Designing a minibinder against a Pseudomonas SMI1/KNR4 family protein

The target, an SMI1/KNR4 family protein from Pseudomonas: MSINHRKGVTDIEISALEKDLKISLPSDYKDFLKTTNGLNVTDPDYFDIPFKKIDCGYIAFDSLFPTNDRSEVYDIESFNHEFIDELDFIESDKIAIGEDGGGNPYVLLIKKDIAGVYYWDRTHLHAENSTEADIKEVGESGDLYQIATSFNEFLTILAPYINKTKNS

The starting design, a minibinder of 81 residues: SLERNISNLYHPLMLATGGNAKIEMEEIFDDGELYLIVDVEYEKKDKETGEMVLIRKRILFNATKRVVLASIKISKEVIPV

Folding the sequences together gives this model.
Amino acid sequence: MSINHRKGVTDIEISALEKDLKISLPSDYKDFLKTTNGLNVTDPDYFDIPFKKIDCGYIAFDSLFPTNDRSEVYDIESFNHEFIDELDFIESDKIAIGEDGGGNPYVLLIKKDIAGVYYWDRTHLHAENSTEADIKEVGESGDLYQIATSFNEFLTILAPYINKTKNS
Amino acid sequence: SLERNISNLYHPLMLATGGNAKIEMEEIFDDGELYLIVDVEYEKKDKETGEMVLIRKRILFNATKRVVLASIKISKEVIPV
């Protein structure tokens, strides 16, 4: 397993991202992007995180999206332009920041009373009765399960997996 | 690669369903993109009733972009003892 890191972005690039998304990003997430503009796991393209809120007790992690990187898969802007509006019922500024390799995103919510990183189960496979969901779906949007109360706390959860491999 | 995206989908599906899911995929090419209709069948114990249930779901996946487009609950049936 290897972790690919991208060169960090400038304050100007961060401001352009905030303008494109029409939100003000938390400072810890901006600091991450200025240090490493996203990251992804390779060979295999995932690692598994213990997570008690899910029926089988694990969720996968693949990547954190880069800003302004028009690769063939997606970047922050392209994923959020296509999909974040499905969560419009949530009264918070919001941004999808990464995904699990199977099309389920990680979402950062910014409003203080619900702030943090959430796993967005778009497959409806991770729990059958949603009793552990922190934010229940509307329609068939998919439940959200809080994994961290801030972006830096999320990075702390990822650190044992990321720091075990050499950067490439 | 497209083959890599399809292969990597299996892991999150098996992880979510407890490692015993039956997965069937149908491929549809449309306008340069590969879509998958993914039928998933798996068993779980219902936490509220204690009964074993057989669950079937259908997921529409864009394999080129690696994103879930829709998920449909097909059935949830109690397995007779």
């Amino acid at each position: 397993m290897s972790i690919n890191h991208r060169k960090g972005v400038t304050d100007i690039e961060i401001s352009a991202l905030e303008k494109d998304l029409k939100i003000s990003l938390p400072s810890d997430y901006k600091d991450f992007l200025k240090t490493t503009n996203g990251l992804n796991v390779t060979d295999p393209d995932y690692f598994d995180i213990p997570f008690k809120k899910i029926d089988c007790g694990y969720i996968a992690f693949d990547s954190l999206f880069p800003t302004n990187d028009r690769s063939e898969v997606y970047d922050i802007e392209s994923f959020n332009h296509e999909f974040i509006d499905e969560l419009d019922f949530i009264e918070s500024d919001k941004i999808a920041i990464g995904e699990d390799g199977g099309g389920n995103p990680y979402v950062l919510l910014i409003k203080k009373d619900i702030a943090g990183v959430y796993y967005w189960d778009r497959t409806h496979l991770h729990a059958e009765n949603s009793t552990e969901a922190d934010i229940k779906e509307v329609g068939e949007s998919g439940d959200l399960y809080q994994i961290a109360t801030s972006f830096n706390e999320f990075l702390t959860i990822l650190a044992p997996y990321i720091n075990k491999t050499k950067n490439s | 690669s497209l083959e890599r995206n399809i292969s990597n989908l299996y892991h999150p599906l098996m992880l979510a369903t407890g490692g015993n899911a039956k997965i069937e995929m149908e491929e549809i090419f449309d306008d340069g993109e590969l879509y998958l209709i993914v039928d998933v069948e798996y068993e779980k114990k219902d936490k509220e009733t204690g009964e074993m249930v057989l669950i079937r779901k259908r997921i529409l996946f864009n394999a080129t972009k690696r994103v879930v487009l829709a998920s449909i609950k097909i059935s949830k049936e109690v397995i007779p003892v």

Every structure and every change in binding described here comes from computation, not from measurement.

The site combines acidic side chains, a glycine-rich loop (G101 to G103), two helical phenylalanines (F79 and F83) and a long loop that includes R122 to T131. The binder's first helix lays L9 and P12 against target G102, and L15 against the target strand at Y58 to A60. Its second and third strands meet the long loop around target L125 and E128. Its fourth strand, from R66 to S71, reaches target D62 and E99, the phenylalanines, and R122 to H124. Each trial mutates the running best, which at first is the starting design.

Trial 1. H11I/S71L has a far lower predicted affinity for the target than the running best. Beforehand, binder H11 rests against target Y46 and hydrogen-bonds to D48, while binder S71 hydrogen-bonds to target H124 and the backbone of T123. Neither new side chain can form such bonds. The variant cannot be placed reliably on the target, however, so its contacts are unknown, and neither mutation can be singled out.

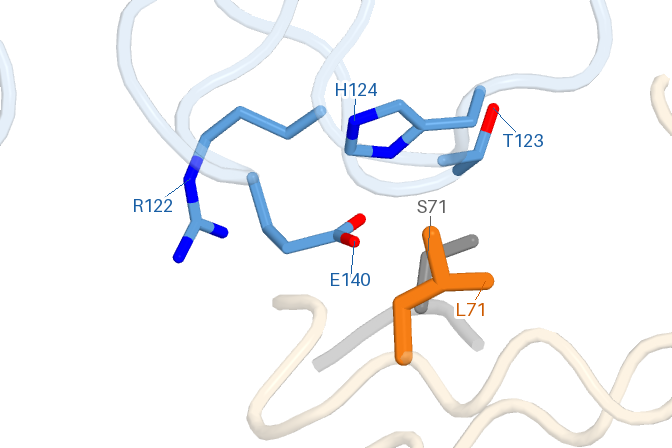
S71L beside target R122, T123, H124 and E140, with the old side chain in gray, the new one in orange and target residues in blue. Each close-up shows one of several predicted models, with close polar atoms joined by dashes; the description keeps to bonds found in a majority of the models.

Trial 2. Next to the running best, L13E/V67K is predicted to bind far worse. Binder L13 originally only grazes target L125, and binder V67 sits against target F79 and F83. Both mutations put a charge near nonpolar surface, where shedding water is costly. That is a possible cause, but again there is no trustworthy model of the complex to check it against.

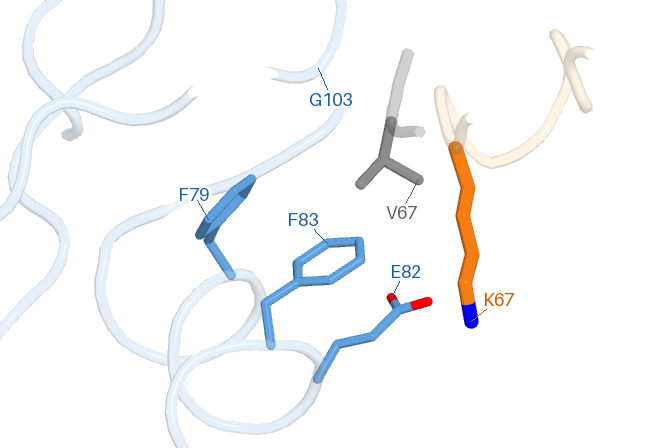
V67K with target F79, E82, F83 and G103.

Trial 3. Relative to the running best, K57Y/V67K weakens the computed association. Binder Y57 keeps the lysine's hydrogen bond to the backbone of target H124 but gives up the salt bridge to E128. Binder K67 stays against target F83 and trades F79 for a salt bridge with E82. Nearby, binder Y42 loses its contact with target L125 and its hydrogen bond to E128. A new charge pair thus does not guarantee a gain, though the cost cannot be divided between the mutations.

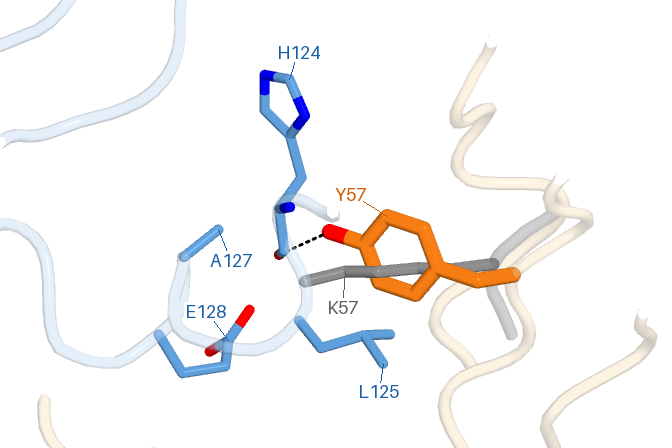
K57Y with target H124, L125, A127 and E128.

Trial 4. The L9F/I28V variant's modelled affinity is higher than that of the running best, and both mutations are carried forward. Binder F9 lies on target G102 as the leucine did, and binder P12 gains contacts with target A60 and D100. Glycine leaves the backbone exposed, so a flat ring may cover it well. Binder position 28 has no lasting contact with the target in either form, but it could act through the fold, so the credit belongs to the pair.

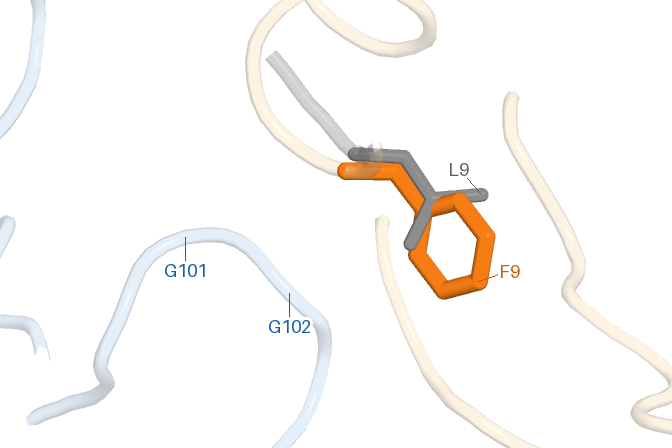
L9F with target G101 and G102.

Trial 5. R66E/V67E is expected to bind far worse than the running best. Binder R66 had formed salt bridges with target D62 and E99, and binder V67 had leaned on target F83. Neither glutamate keeps a stable contact, and the binder adopts a different pose. Repulsion is a likely contributor, since two negative charges arrive at an already acidic surface.

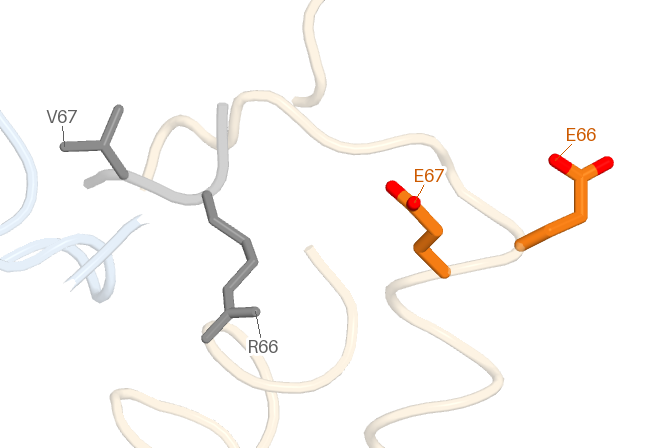
R66E/V67E, with the old binder laid onto the new pose and no target residue close enough to draw.

Trial 6. I59V/R66L greatly weakens the predicted association relative to the running best. Binder L66 cannot make the salt bridges to target D62 and E99, and the shorter V59 only brushes target T123 and L125, which the isoleucine contacted fully. No negative charge is added this time, which suggests that simply losing the arginine is costly, although the looser fit at position 59 may also matter.

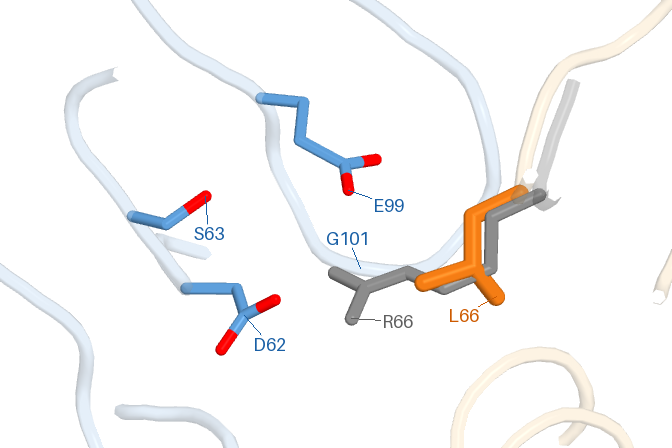
R66L with target D62, S63, E99 and G101.

Trial 7. For F9H/K57F, computed affinity falls far below that of the running best. Binder H9 still covers target G102, but with a more polar ring. Binder F57 meets target L125 in place of the lysine's bonds to E128 and the H124 backbone, while binder T17 and K44 lose their links to target L125. Either the polar ring or the disturbed grip on the long loop could be responsible.

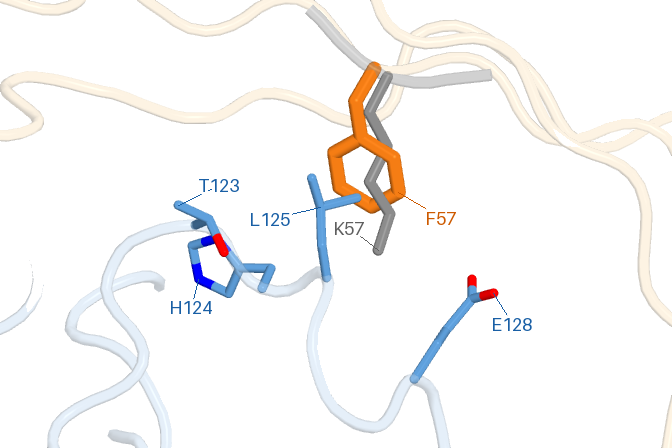
K57F with target T123, H124, L125 and E128.

Trial 8. Compared with the running best, V67M binds worse in the prediction. Binder V67 touches target F83, whereas methionine reaches F79 and R122 as well, so the contacts do not explain the loss. One possibility is that compact, beta-branched valine supports the strand better than a long, flexible side chain does.

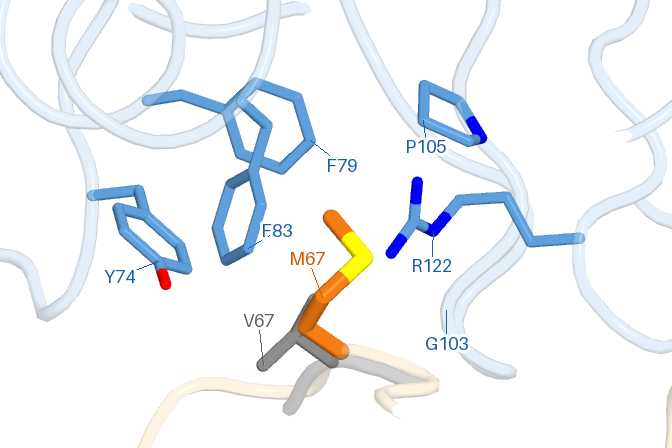
V67M with target Y74, F79, F83, G103, P105 and R122.

Trial 9. E48M/V68A leaves the modelled association about where it is in the running best, and is not kept. Binder A68 retains the backbone hydrogen bond to target R122, loses contact with T123 and adds a main-chain hydrogen bond with G103. Binder M48 settles against target N129, which the glutamate only skimmed. Backbone bonding does not require a valine, which may be why the smaller residue is tolerated, though the two mutations could also offset each other.

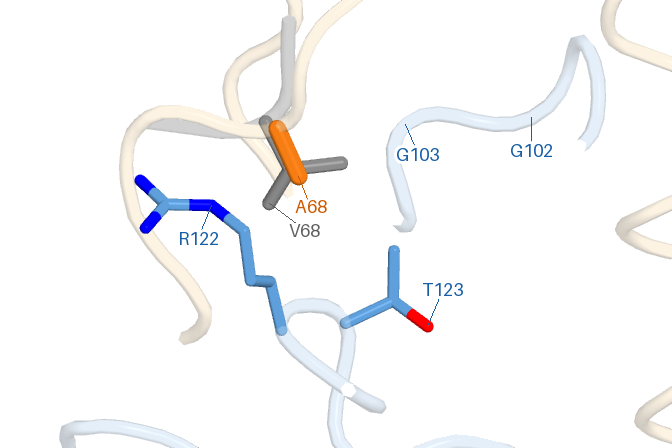
V68A with target G102, G103, R122 and T123.

Trial 10. The predicted affinity of K44E/S71L is far lower than that of the running best. Reversing the charge at binder position 44 replaces a salt bridge to target D55 and a hydrogen bond to the L125 backbone with a hydrogen bond to N129. Binder K47 also loses its bridge to target D55. Binder L71 still touches target T123 and H124, but without the serine's hydrogen bonds. Both sites lose polar contacts, and either could account for the drop.

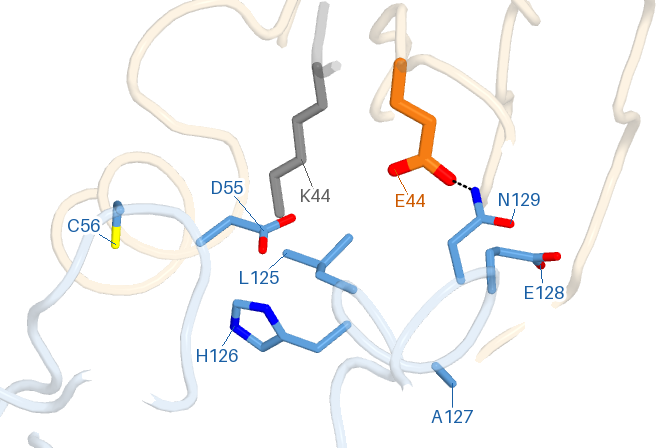
K44E with target D55, C56 and the stretch from L125 to N129.

Trial 11. Next to the running best, V68R/S71V is computed to bind far worse. Binder R68 preserves the backbone hydrogen bond to target R122 but brings its own positive charge close to that arginine. Binder V71 touches target T123 and has no hydroxyl to bond with. Repulsion and lost hydrogen bonds are both plausible causes, and this pairing cannot separate them.

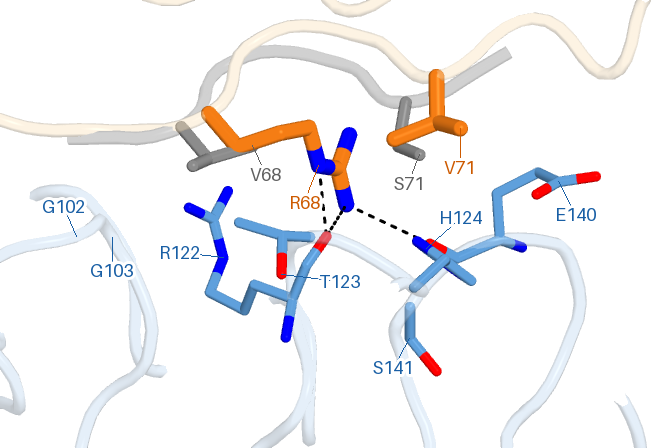
V68R/S71V with target G102, G103, R122, T123, H124, E140 and S141.

Trial 12. Relative to the running best, K45E makes little difference to the predicted association, and is not kept. Neither residue at this position in the binder's second strand engages the target consistently. A charge reversal can apparently be tolerated right beside an interface residue such as binder K44 when the altered side chain has no partner on the target.

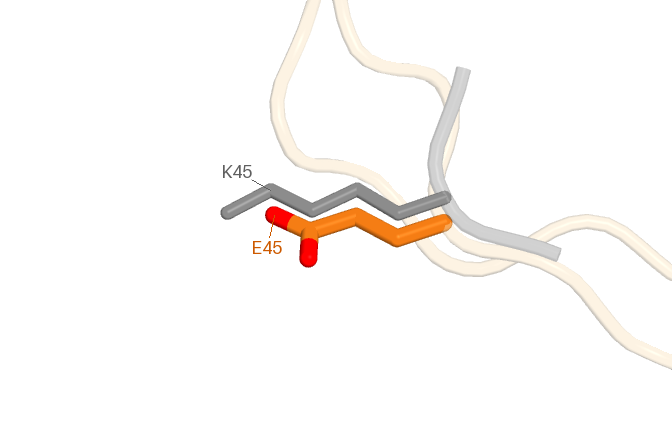
K45E, with no target residue near enough to draw.

Trial 13. K57R has a higher computed affinity than the running best and is carried forward. Binder R57 lies against target H124, giving up the lysine's hydrogen bond to that residue's backbone and its salt bridge to E128. Binder K44 and D46 gain contact with target E128, although D46 brings a like charge. The flat guanidinium group may suit the histidine ring. Since the salt bridge from position 57 also disappears here, its loss alone is a poor explanation for trials 3 and 7.

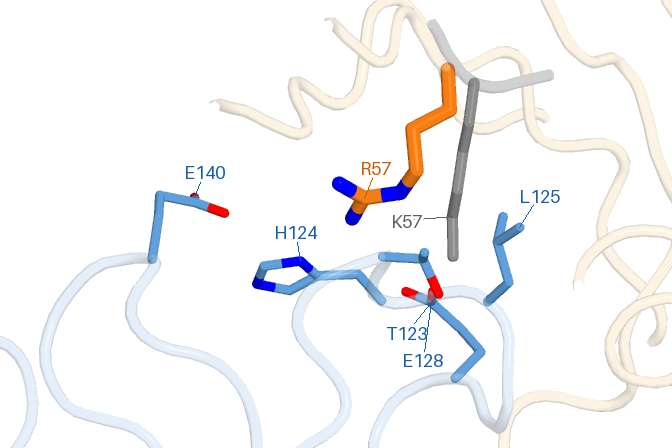
K57R with target T123, H124, L125, E128 and E140.

Trial 14. S71L, now on its own, is predicted to bind far worse than the running best. Binder L71 remains against target T123 and H124, but the serine's hydrogen bond to the T123 backbone is gone. Binder D46 comes away from target E128 and N129, and a new salt bridge from binder R57 to target E128 does not compensate. The position appears to need a small hydrogen-bonding side chain, a reading that also fits trials 1, 10 and 11.

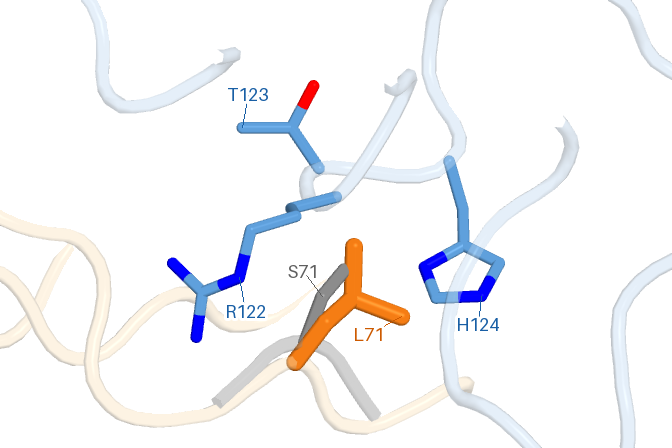
S71L with target R122, T123 and H124.

Trial 15. K65E does not appreciably alter the modelled association relative to the running best, and is not kept. Binder position 65, in a loop, rests on target Y74 with either side chain, and the glutamate adds a salt bridge to target R70. If that pair is exposed to water, it may gain little over leaving both charges solvated.

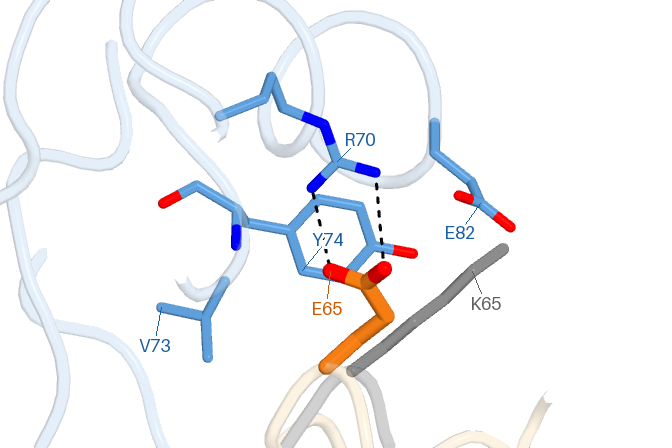
K65E with target R70, V73, Y74 and E82.

Trial 16. The expected affinity of P12V/E48K is higher than that of the running best, and both mutations are carried forward. Binder V12 keeps the proline's contacts with target D100 and G102 but not A60, and binder N8 shifts its packing from target D45 to Y46. Binder position 48 touches target N129 before and after. These small changes do not explain the gain. Removing proline may regularize the helix, and lysine may suit the acidic site better than glutamate, but neither effect is isolated.

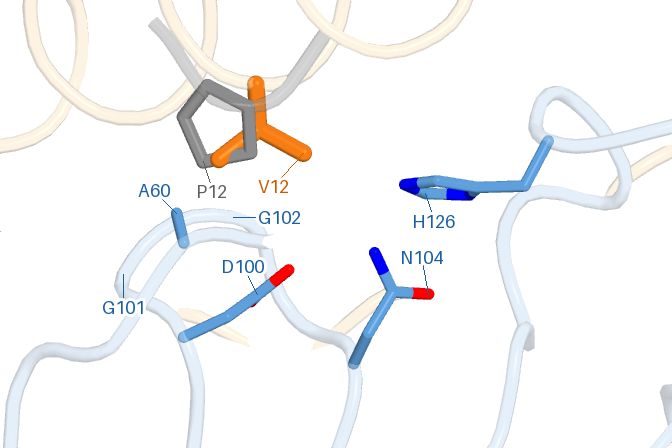
P12V with target A60, D100, G101, G102, N104 and H126.

Trial 17. N5V/K76R is predicted to bind about as well as the running best, and is not kept. Binder position 5 stays at the fringe of target G101, and binder R76 preserves the lysine's salt bridge to target E128 while losing its packing there. A marginal contact and a conserved charge are consistent with so little change.

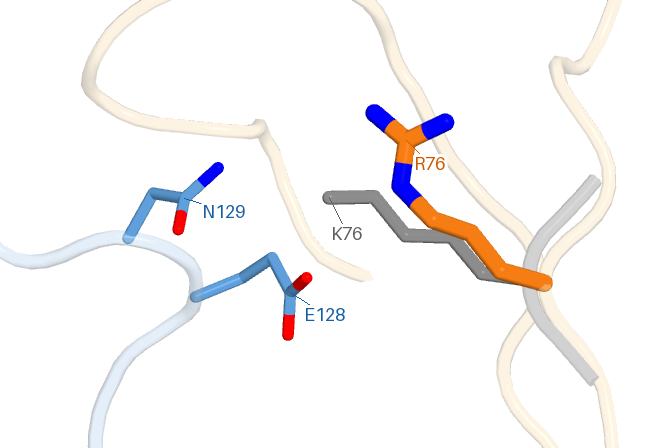
K76R with target E128 and N129.

The best design overall comes from trial 16. It carries L9F/P12V/I28V/E48K/K57R, has a confidently modelled interface and is predicted to bind far better than the starting design.

Its sequence: SLERNISNFYHVLMLATGGNAKIEMEEVFDDGELYLIVDVEYEKKDKKTGEMVLIRRRILFNATKRVVLASIKISKEVIPV

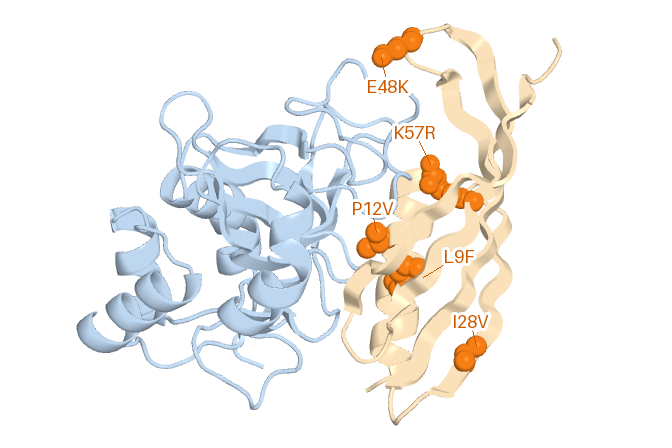
The whole final complex, with the target in pale blue, the binder in pale orange and the side chains that differ from the start as orange spheres.

The predictions favor a binder that meets this target's acidic side chains with positive charge and fits closely against its exposed backbone. Binder R66 pairs with target D62 and E99, and binder K44 and K47 pair with target D55, although R66 and K44 were replaced only alongside other mutations. Single mutations give the clearest preferences: serine over leucine at binder position 71, bonding to the backbone of target T123; arginine over lysine at 57, against target H124; and valine over methionine at 67, beside target F79 and F83. Binder position 68 bonds through its backbone and appears to accept valine or alanine.

In the binder's first helix, the predictions favor nonpolar F9 and V12 over the target's glycine-rich loop, bearing in mind that they arrived with V28 and K48 respectively. Binder R4, L15 and A16 also line the interface but were never varied. The changes to avoid are nonpolar replacements for binder S71 and, less certainly, loss of the positive charge at 44 or 66 and charged side chains at 67 or 68. An added contact or salt bridge is not enough by itself to improve predicted binding.